Q: What surface does this minibinder cover on its target, a VOC domain-containing protein from the Terrabacteria group?

Target sequence: MTSNHITSLHIRSVPVLDQDEALDFYTSHLGFEVRDDIDLGFMRWLTVGVPGQDTSLLLELVGGPQHDEATAAQVRELVTKGALGGLFLQSSDVHATYAALVDAGVEVTQEPVQQPYGTDFGIRDPFGNHIRIAQPNGASPQEVQEQYDSADA

Starting binder, 90 residues: GWSRKRLIRYGKQFLRAVRKAAKDPLFDKEVIKEFEEQLERLLEKLESGELSQEEIDELWREFYRIYYSFIFYIQDTRRRQKKKKKKKKQ

The predicted pose of the binder on its target:
């Protein structure tokens, strides 16, 4: 029996600068589905998720109730710079995903590169958040370490 | 500290949204009424006189409790509705 009692990562927030633009990006370009879209008056509770997965992203407009105007301005600047934490996603076909995102005009930060753990590439969402997308190759951590050790030799 | 003025504005905006939810037949009117009353009491405290920054900060924490409780209620209600639809299709 697990002693920690935590059972899942339920919701992770992603700071966005425009919720309609965010919704379009995550659903149309990354294949997420809408989970909640609730107008609370002071804010819009907007969540999306990968079909078949329980975890949701809260597409959270910067400047919500926890931030005064000065703090909101600072967070907005950090998002634009790509200075906040990123998302790590997986794809069943990383090259097809990459090609579709390029065709859509999405900002690419790194073209697909083969790594010991799989092939990955980097993009930014429309606001500046970094997203890494990978197709794992099924290698064990030991096999990955062995590849790194061989490359250094 | 947290802003009294902002909390009054957000509280009023939220109260309007909760009152709109009372018109939706999916939601239990008595539960929505409880949320309305919590927000009305919060606003009354905010508008009633002089408050220390500590008291304002506590009212912000109360606002967050109401806000998260309302989200949880909406989610739970929608989950129960999905179960009802699943049973009908079986």
């Amino acid at each position: 029996m697990t002693s920690n009692h935590i059972t899942s990562l339920h919701i992770r927030s992603v700071p966005v600068l425009d919720q309609d633009e965010a919704l379009d990006f995550y659903t149309s370009h990354l294949g997420f589905e809408v989970r909640d879209d609730i107008d609370l008056g002071f804010m819009r509770w907007l969540t999306v998720g990968v079909p078949g997965q329980d975890t949701s992203l809260l597409l959270e407009l910067v400047g919500g109730p926890q931030h005064d105007e000065a703090t909101a301005a600072q967070v907005r600047e950090l998002v634009t710079k790509g200075a906040l934490g990123g998302l790590f996603l997986q794809s069943s076909d990383v090259h097809a995903t990459y090609a579709a995102l390029v065709d859509a005009g999405v900002e690419v930060t790194q073209e697909p590169v083969q790594q010991p753990y799989g092939t990955d590439f980097g993009i930014r969402d429309p606001f500046g958040n970094h997203i890494r997308i990978a197709q794992p190759n099924g290698a064990s951590p030991q096999e990955v370490q062995e590849q790194y050790d061989s490359a250094d030799a | 500290g947290w802003s009294r003025k902002r909390l009054i504005r957000y509280g009023k905006q939220f109260l309007r949204a909760v009152r709109k939810a009372a018109k939706d037949p999916l939601f239990d009117k008595e539960v929505i009424k409880e949320f309305e009353e919590q927000l009305e009491r919060l606003l009354e405290k905010l508008e009633s006189g002089e408050l220390s920054q500590e008291e304002i900060d506590e009212l912000w924490r109360e606002f967050y409790r109401i806000y998260y409780s309302f989200i949880f209620y909406i989610q739970d209600t929608r989950r129960r509705q999905k179960k009802k639809k699943k049973k009908k299709k079986q």

A: It covers a largely hydrophobic patch formed by the target's Leu40, Phe42 and Met43 in a loop and Ile38 and Trp45 on strands, plus a second loop around Pro65 and His67. The binder uses helices 1 and 3 and its N-terminal loop. All structures and binding outcomes here are computer predictions, not measurements.

Q: Trial 1 is Y10F/A17P/I71K. What do those binder residues touch, and what happens?

A: In helix 1, Tyr10 rests on target Phe42 and Pro65, and Ala17 on Leu40. In helix 3, Ile71 meets target Leu40 and Trp45. The variant comes out far behind the start in the prediction, with no reliable pose from which to read contacts. Proline may disrupt the helix and lysine may suit the nonpolar patch poorly, but the effects cannot be separated.

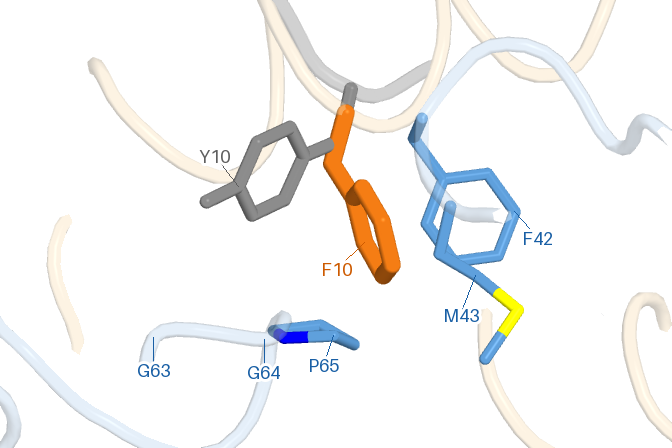
Y10F is laid onto the earlier pose near target Phe42 and Pro65, with the old side chain gray, the new orange and target residues blue. These views use one predicted model apiece and draw its polar contacts as dashes; a bond that most other predictions lack is treated as absent in the text.

Q: What about trial 2, Y64I/I71V/Q75I?

A: All lie in helix 3. Tyr64 touches target Pro65 and hydrogen-bonds to Gln66, Ile71 meets Leu40 and Trp45, and Gln75 hydrogen-bonds to Asp36. This comes out ahead in the prediction and becomes the incumbent, the design that subsequent substitutions build on. Ile64 keeps target Pro65, Val71 keeps Trp45, and Ile75 spans Asp36, Ile38 and Trp45. Added nonpolar packing may outweigh the lost hydrogen bonds, though no single substitution can take the credit.

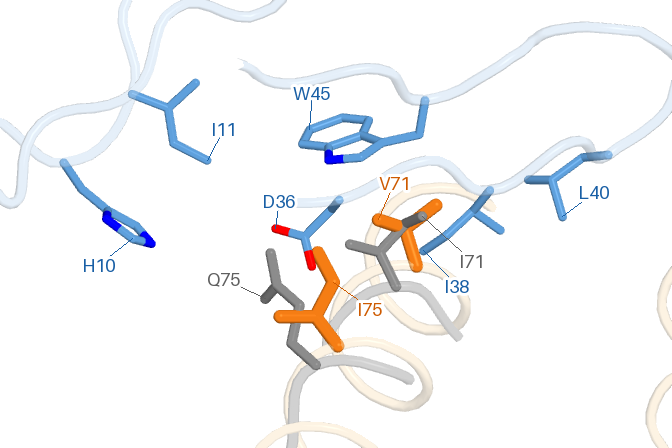
Q75I and I71V are shown with target Asp36, Ile38, Leu40 and Trp45.

Q: How does R6W/Y67F fare in trial 3?

A: Arg6, in helix 1, hydrogen-bonds to the target backbone at Gly63, Gly64 and His67. Tyr67, in helix 3, lies against target Leu40, Phe42, Met43, Trp45 and Pro65. The prediction puts the pair behind the incumbent. Trp6 finds no lasting contact, while Phe67 loses only Pro65. Losing arginine's bonds to the loop is a plausible cause.

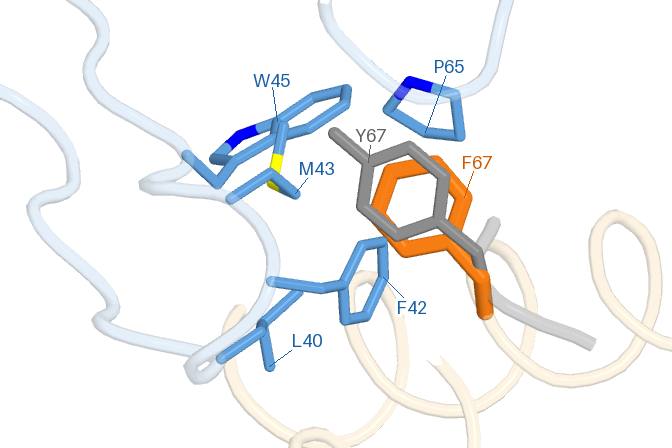
Y67F is shown among target Leu40, Phe42, Met43, Trp45 and Pro65.

Q: And trial 4, Y67R/I74L?

A: Tyr67 covers that same patch, and Ile74, further along helix 3, touches target Ile38. The predicted result is about level, so the incumbent stays. Arg67 still meets target Leu40, Phe42 and Met43, and Leu74 keeps Ile38. Arginine's hydrocarbon stem may stand in for the ring, suggesting that this position need not be aromatic.

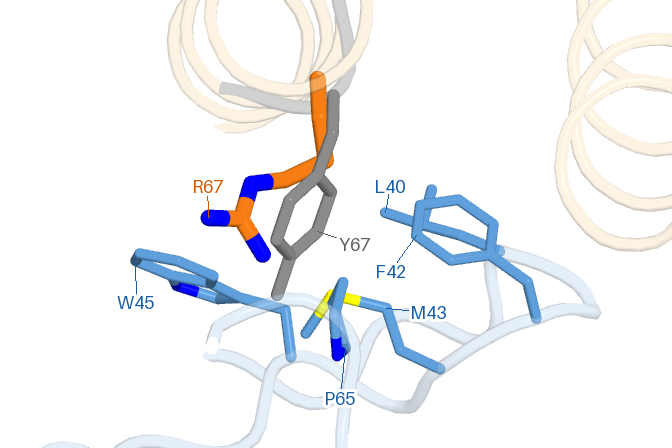
Y67R appears beside target Leu40, Phe42 and Met43.

Q: Trial 5 is Q13K alone. What follows?

A: Gln13, in helix 1, sits against target Gly41 and Phe42. Lysine comes out behind in the prediction. It retains only Phe42, while the binder's Tyr10 loses a hydrogen bond to target Gly63 and its Arg6 loses contact with Glu69. A long, charged side chain may fit this turn of the loop poorly.

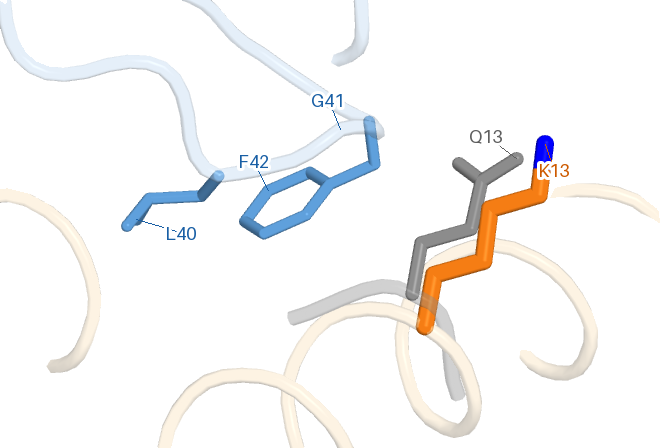
Q13K is drawn with target Leu40, Gly41 and Phe42.

Q: What does S3E/Y10L/V71F do in trial 6?

A: Ser3, in the binder's opening loop, grazes target Glu69. Tyr10 contacts target Phe42 and Pro65 and bonds to the Gly63 backbone, and Val71 touches Trp45. In the prediction, this falls far behind. Glu3 has no stable partner, Leu10 keeps only Pro65, and Phe71 reaches Leu40, Met43 and Trp45. Extra contacts need not help: the new ring may crowd the interface, or losing tyrosine's bridge between the target loops may dominate.

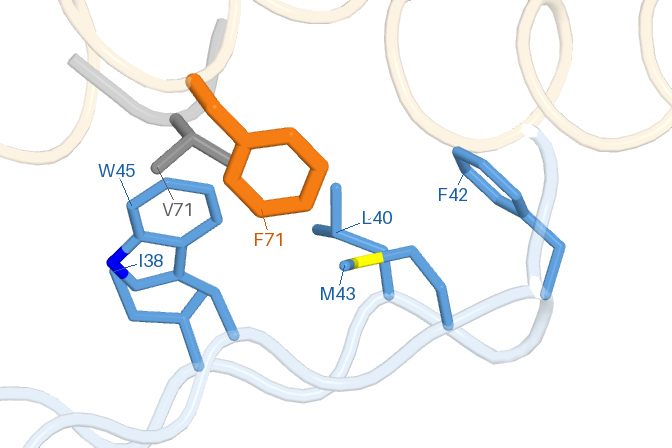
V71F is shown near target Leu40, Met43 and Trp45.

Q: What about F72N, trial 7?

A: Phe72, in helix 3, leans on target Ile11 and Trp45. The variant is roughly even in the prediction and is not kept. Asn72 makes no consistent contact, while binder Val71 picks up target Leu40. The ring appears dispensable, perhaps because it lies at the interface's edge.

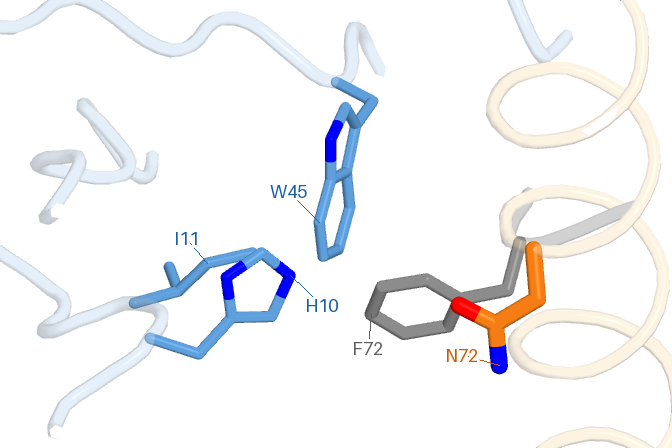
F72N appears with target His10, Ile11 and Trp45.

Q: Trial 8 is S3Q/F63M. How does it compare?

A: Ser3 brushes target Glu69, and Phe63, in helix 3, presses on target Phe42. It comes out behind in the prediction. Neither new residue holds a target contact, and binder Gln13 loses target Gly41. Lost packing between aromatic rings seems the likelier cause, though it is not isolated.

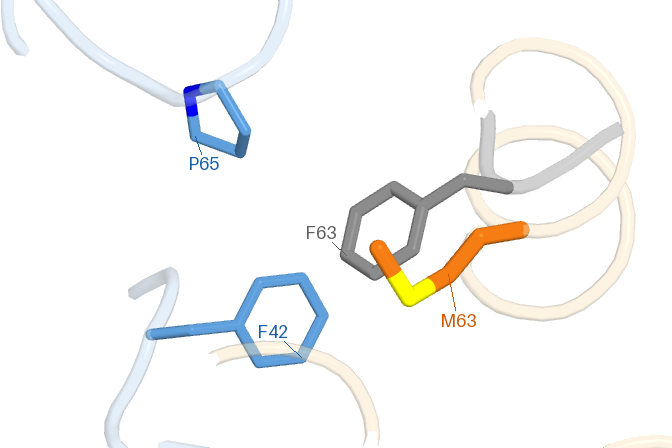
F63M is drawn beside target Phe42 and Pro65.

Q: And F14L in trial 9?

A: Phe14, in helix 1, contacts both Leu40 and Phe42 of the target. This substitution alone lands far behind in the prediction. Leu14 reaches only Phe42. Binder Tyr10 also loses Phe42, and Arg6 loses its bonds to target Gly63 and Gly64. Hydrophobicity is apparently not enough; the ring's size and shape may seat the whole helix.

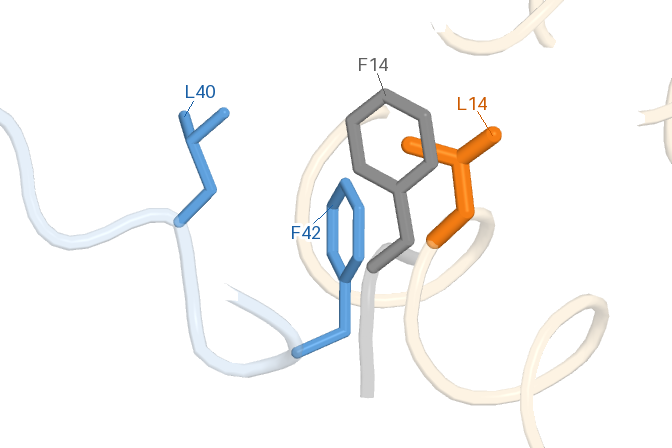
F14L is shown against target Leu40 and Phe42.

Q: What happens with Y67M, trial 10?

A: Tyr67 touches target Leu40, Phe42, Met43, Trp45 and Pro65. Methionine comes out ahead in the prediction and is carried forward. It contacts just Phe42, Met43 and Pro65, so the contacts alone do not explain the gain. A flexible, nonpolar side chain may settle between the loops more easily than a rigid ring.

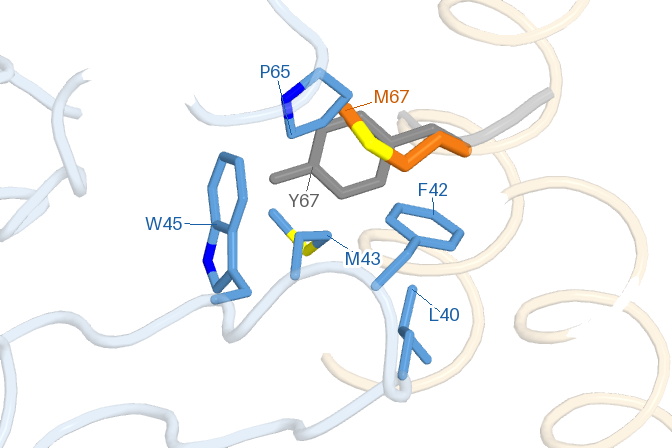
Y67M appears among target Leu40, Phe42, Met43, Trp45 and Pro65.

Q: How does trial 11, F70R, turn out?

A: Phe70, in helix 3, covers target Leu40. The prediction places the variant far behind the new incumbent. Arg70 has no settled contact, and binder Met67 loses target Met43 and Pro65. A charged group probably makes a poor cover for leucine, and the disturbance seems to spread to neighbouring packing.

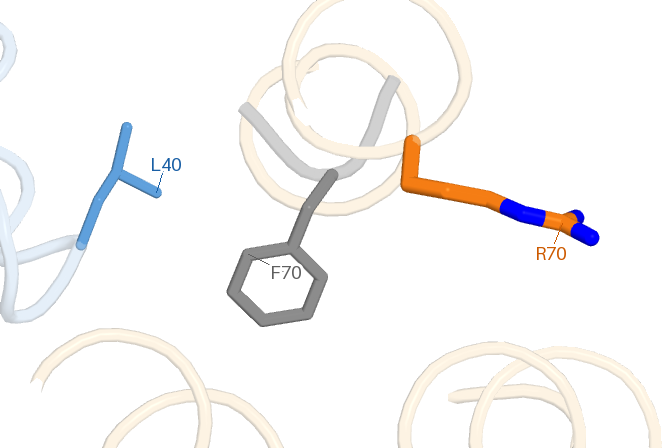
F70R is drawn with target Leu40.

Q: Trial 12 combines R6K/F72V/R78S. What is the result?

A: Arg6 bonds to the target backbone at Gly63, Gly64 and His67, Phe72 meets Ile11 and Trp45, and Arg78, in helix 3, skims Asp37 and Ile38. The combination comes out behind in the prediction. Lys6 keeps the Gly64 and His67 bonds, while Val72 and Ser78 have no steady partners. Since an earlier variant tolerates losing Phe72, suspicion falls partly on lysine, which lacks arginine's broad array of hydrogen-bond donors.

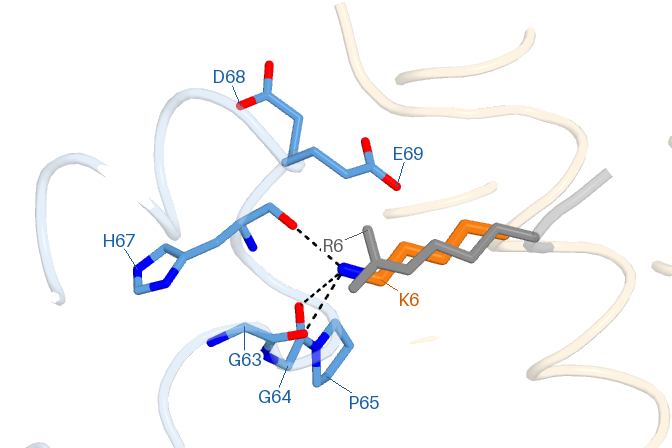
R6K is shown by target Gly63, Gly64 and His67.

Q: And Y68E/F72Y/R78P, trial 13?

A: Along helix 3, Tyr68 rests on target Trp45, Phe72 on Ile11 and Trp45, and Arg78 lightly on Asp37 and Ile38. This ends up behind in the prediction. Glu68 only grazes target Gln66, Tyr72 only grazes His10, and Pro78 holds no contact. Uncovering Trp45 or straining the helix with proline could each contribute.

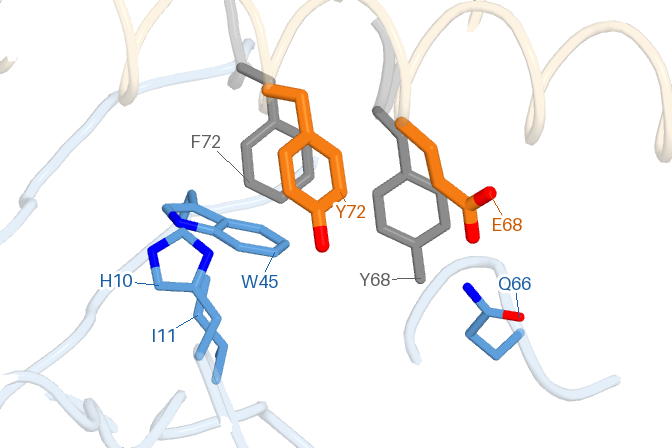
F72Y and Y68E appear with target His10, Ile11, Trp45 and Gln66.

Q: What does W2F/Q13V do in trial 14?

A: Trp2, in the opening loop, lies along target Pro65, Gln66, His67 and Asp68. In the incumbent, Gln13 touches target Phe42 and bonds to its backbone. The pair comes out ahead in the prediction and becomes the incumbent. Phe2 keeps His67 and Asp68, and Val13 fits against Gly41 and Phe42. Compact valine may suit this turn better than glutamine or lysine, but either substitution could be responsible.

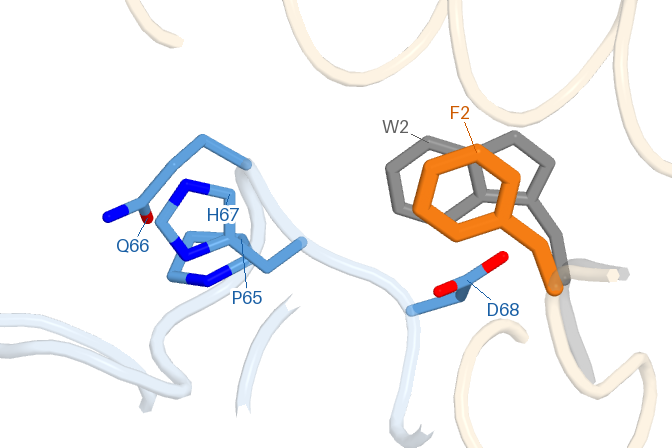
W2F is drawn along target Pro65, Gln66, His67 and Asp68.

Q: How about R6M/A17I/M67L in trial 15?

A: Arg6 bonds to the target's loop backbone, Ala17 touches Leu40, and Met67 meets Phe42, Met43 and Pro65. The variant drops far behind in the prediction. Met6 has no lasting contact, Ile17 still touches Leu40, and Leu67 loses Pro65. Methionine's side chain cannot donate arginine's hydrogen bonds, a likely cost, though the other substitutions may add to it.

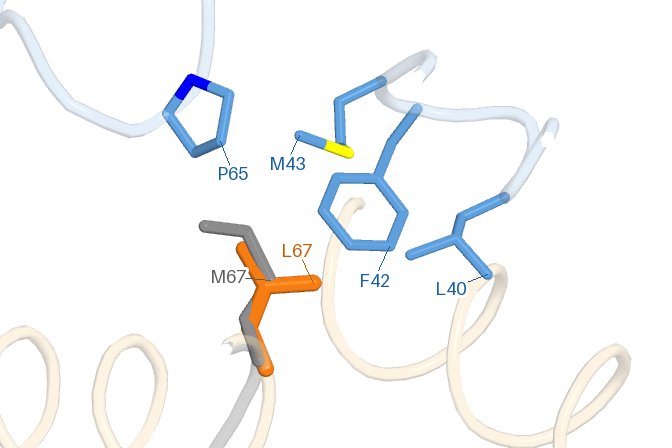
M67L is shown near target Phe42, Met43 and Pro65.

Q: Trial 16 is A17E/I74A/R79V. How does it fare?

A: Ala17 sits on target Leu40, Ile74 on Ile38, and Arg79, in helix 3, forms a salt bridge with Asp36. The prediction leaves this far behind. Glu17 still touches Leu40 but brings its negative charge close to target Asp39, Ala74 scarcely reaches Ile38, and Val79 loses the bridge. Repulsion, thinner packing and the missing charge pair may all matter.

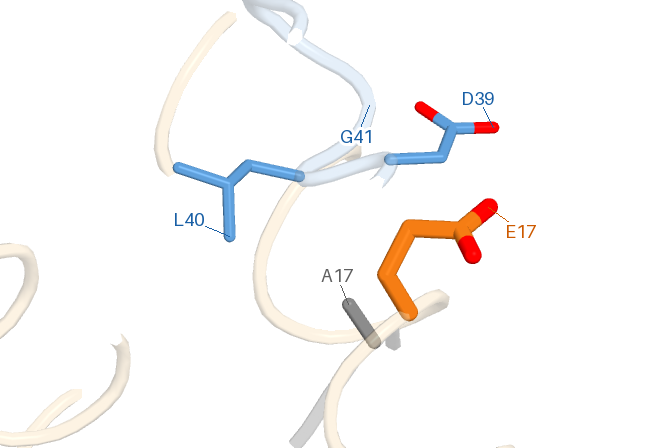
A17E appears beside target Asp39, Leu40 and Gly41.

Q: Which design is best overall?

A: The one from trial 14, carrying W2F/Q13V/Y64I/Y67M/I71V/Q75I. It comes out far ahead of the start in the prediction, with a confidently modelled interface.

Final sequence: GFSRKRLIRYGKVFLRAVRKAAKDPLFDKEVIKEFEEQLERLLEKLESGELSQEEIDELWREFIRIMYSFVFYIIDTRRRQKKKKKKKKQ

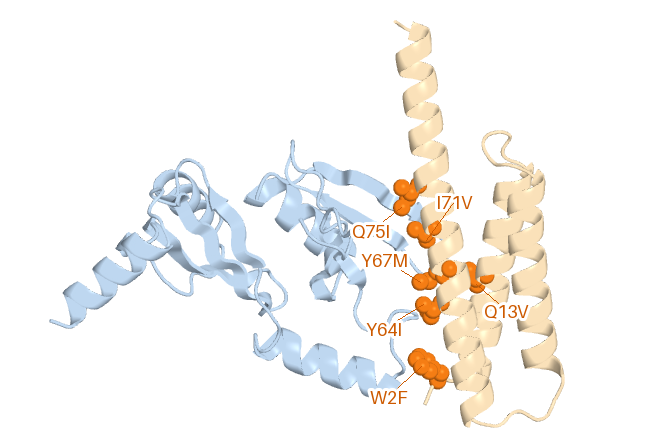
The final complex shows the target in pale blue and the binder in pale orange, with side chains that differ from the start as orange spheres.

Q: So what does this target want from a binder?

A: The predictions favor aromatic cover for target Leu40 and Phe42, most clearly from binder Phe14 and Phe70, and probably from Tyr10 and Phe63. They favor flexible methionine over tyrosine at binder position 67. On evidence from combined substitutions, they also favor Arg6 for bonding to the target's loop backbone, aliphatic side chains at 13, 64, 71, 74 and 75, a small residue at 17, and Arg79 opposite target Asp36. Binder position 72 appears tolerant.

They disfavor shrinking binder Phe14 to leucine and placing arginine at 70 or lysine at 13. Less certainly, they argue against replacing Arg6, putting proline in the contacting helices, or bringing an acidic side chain near target Asp39.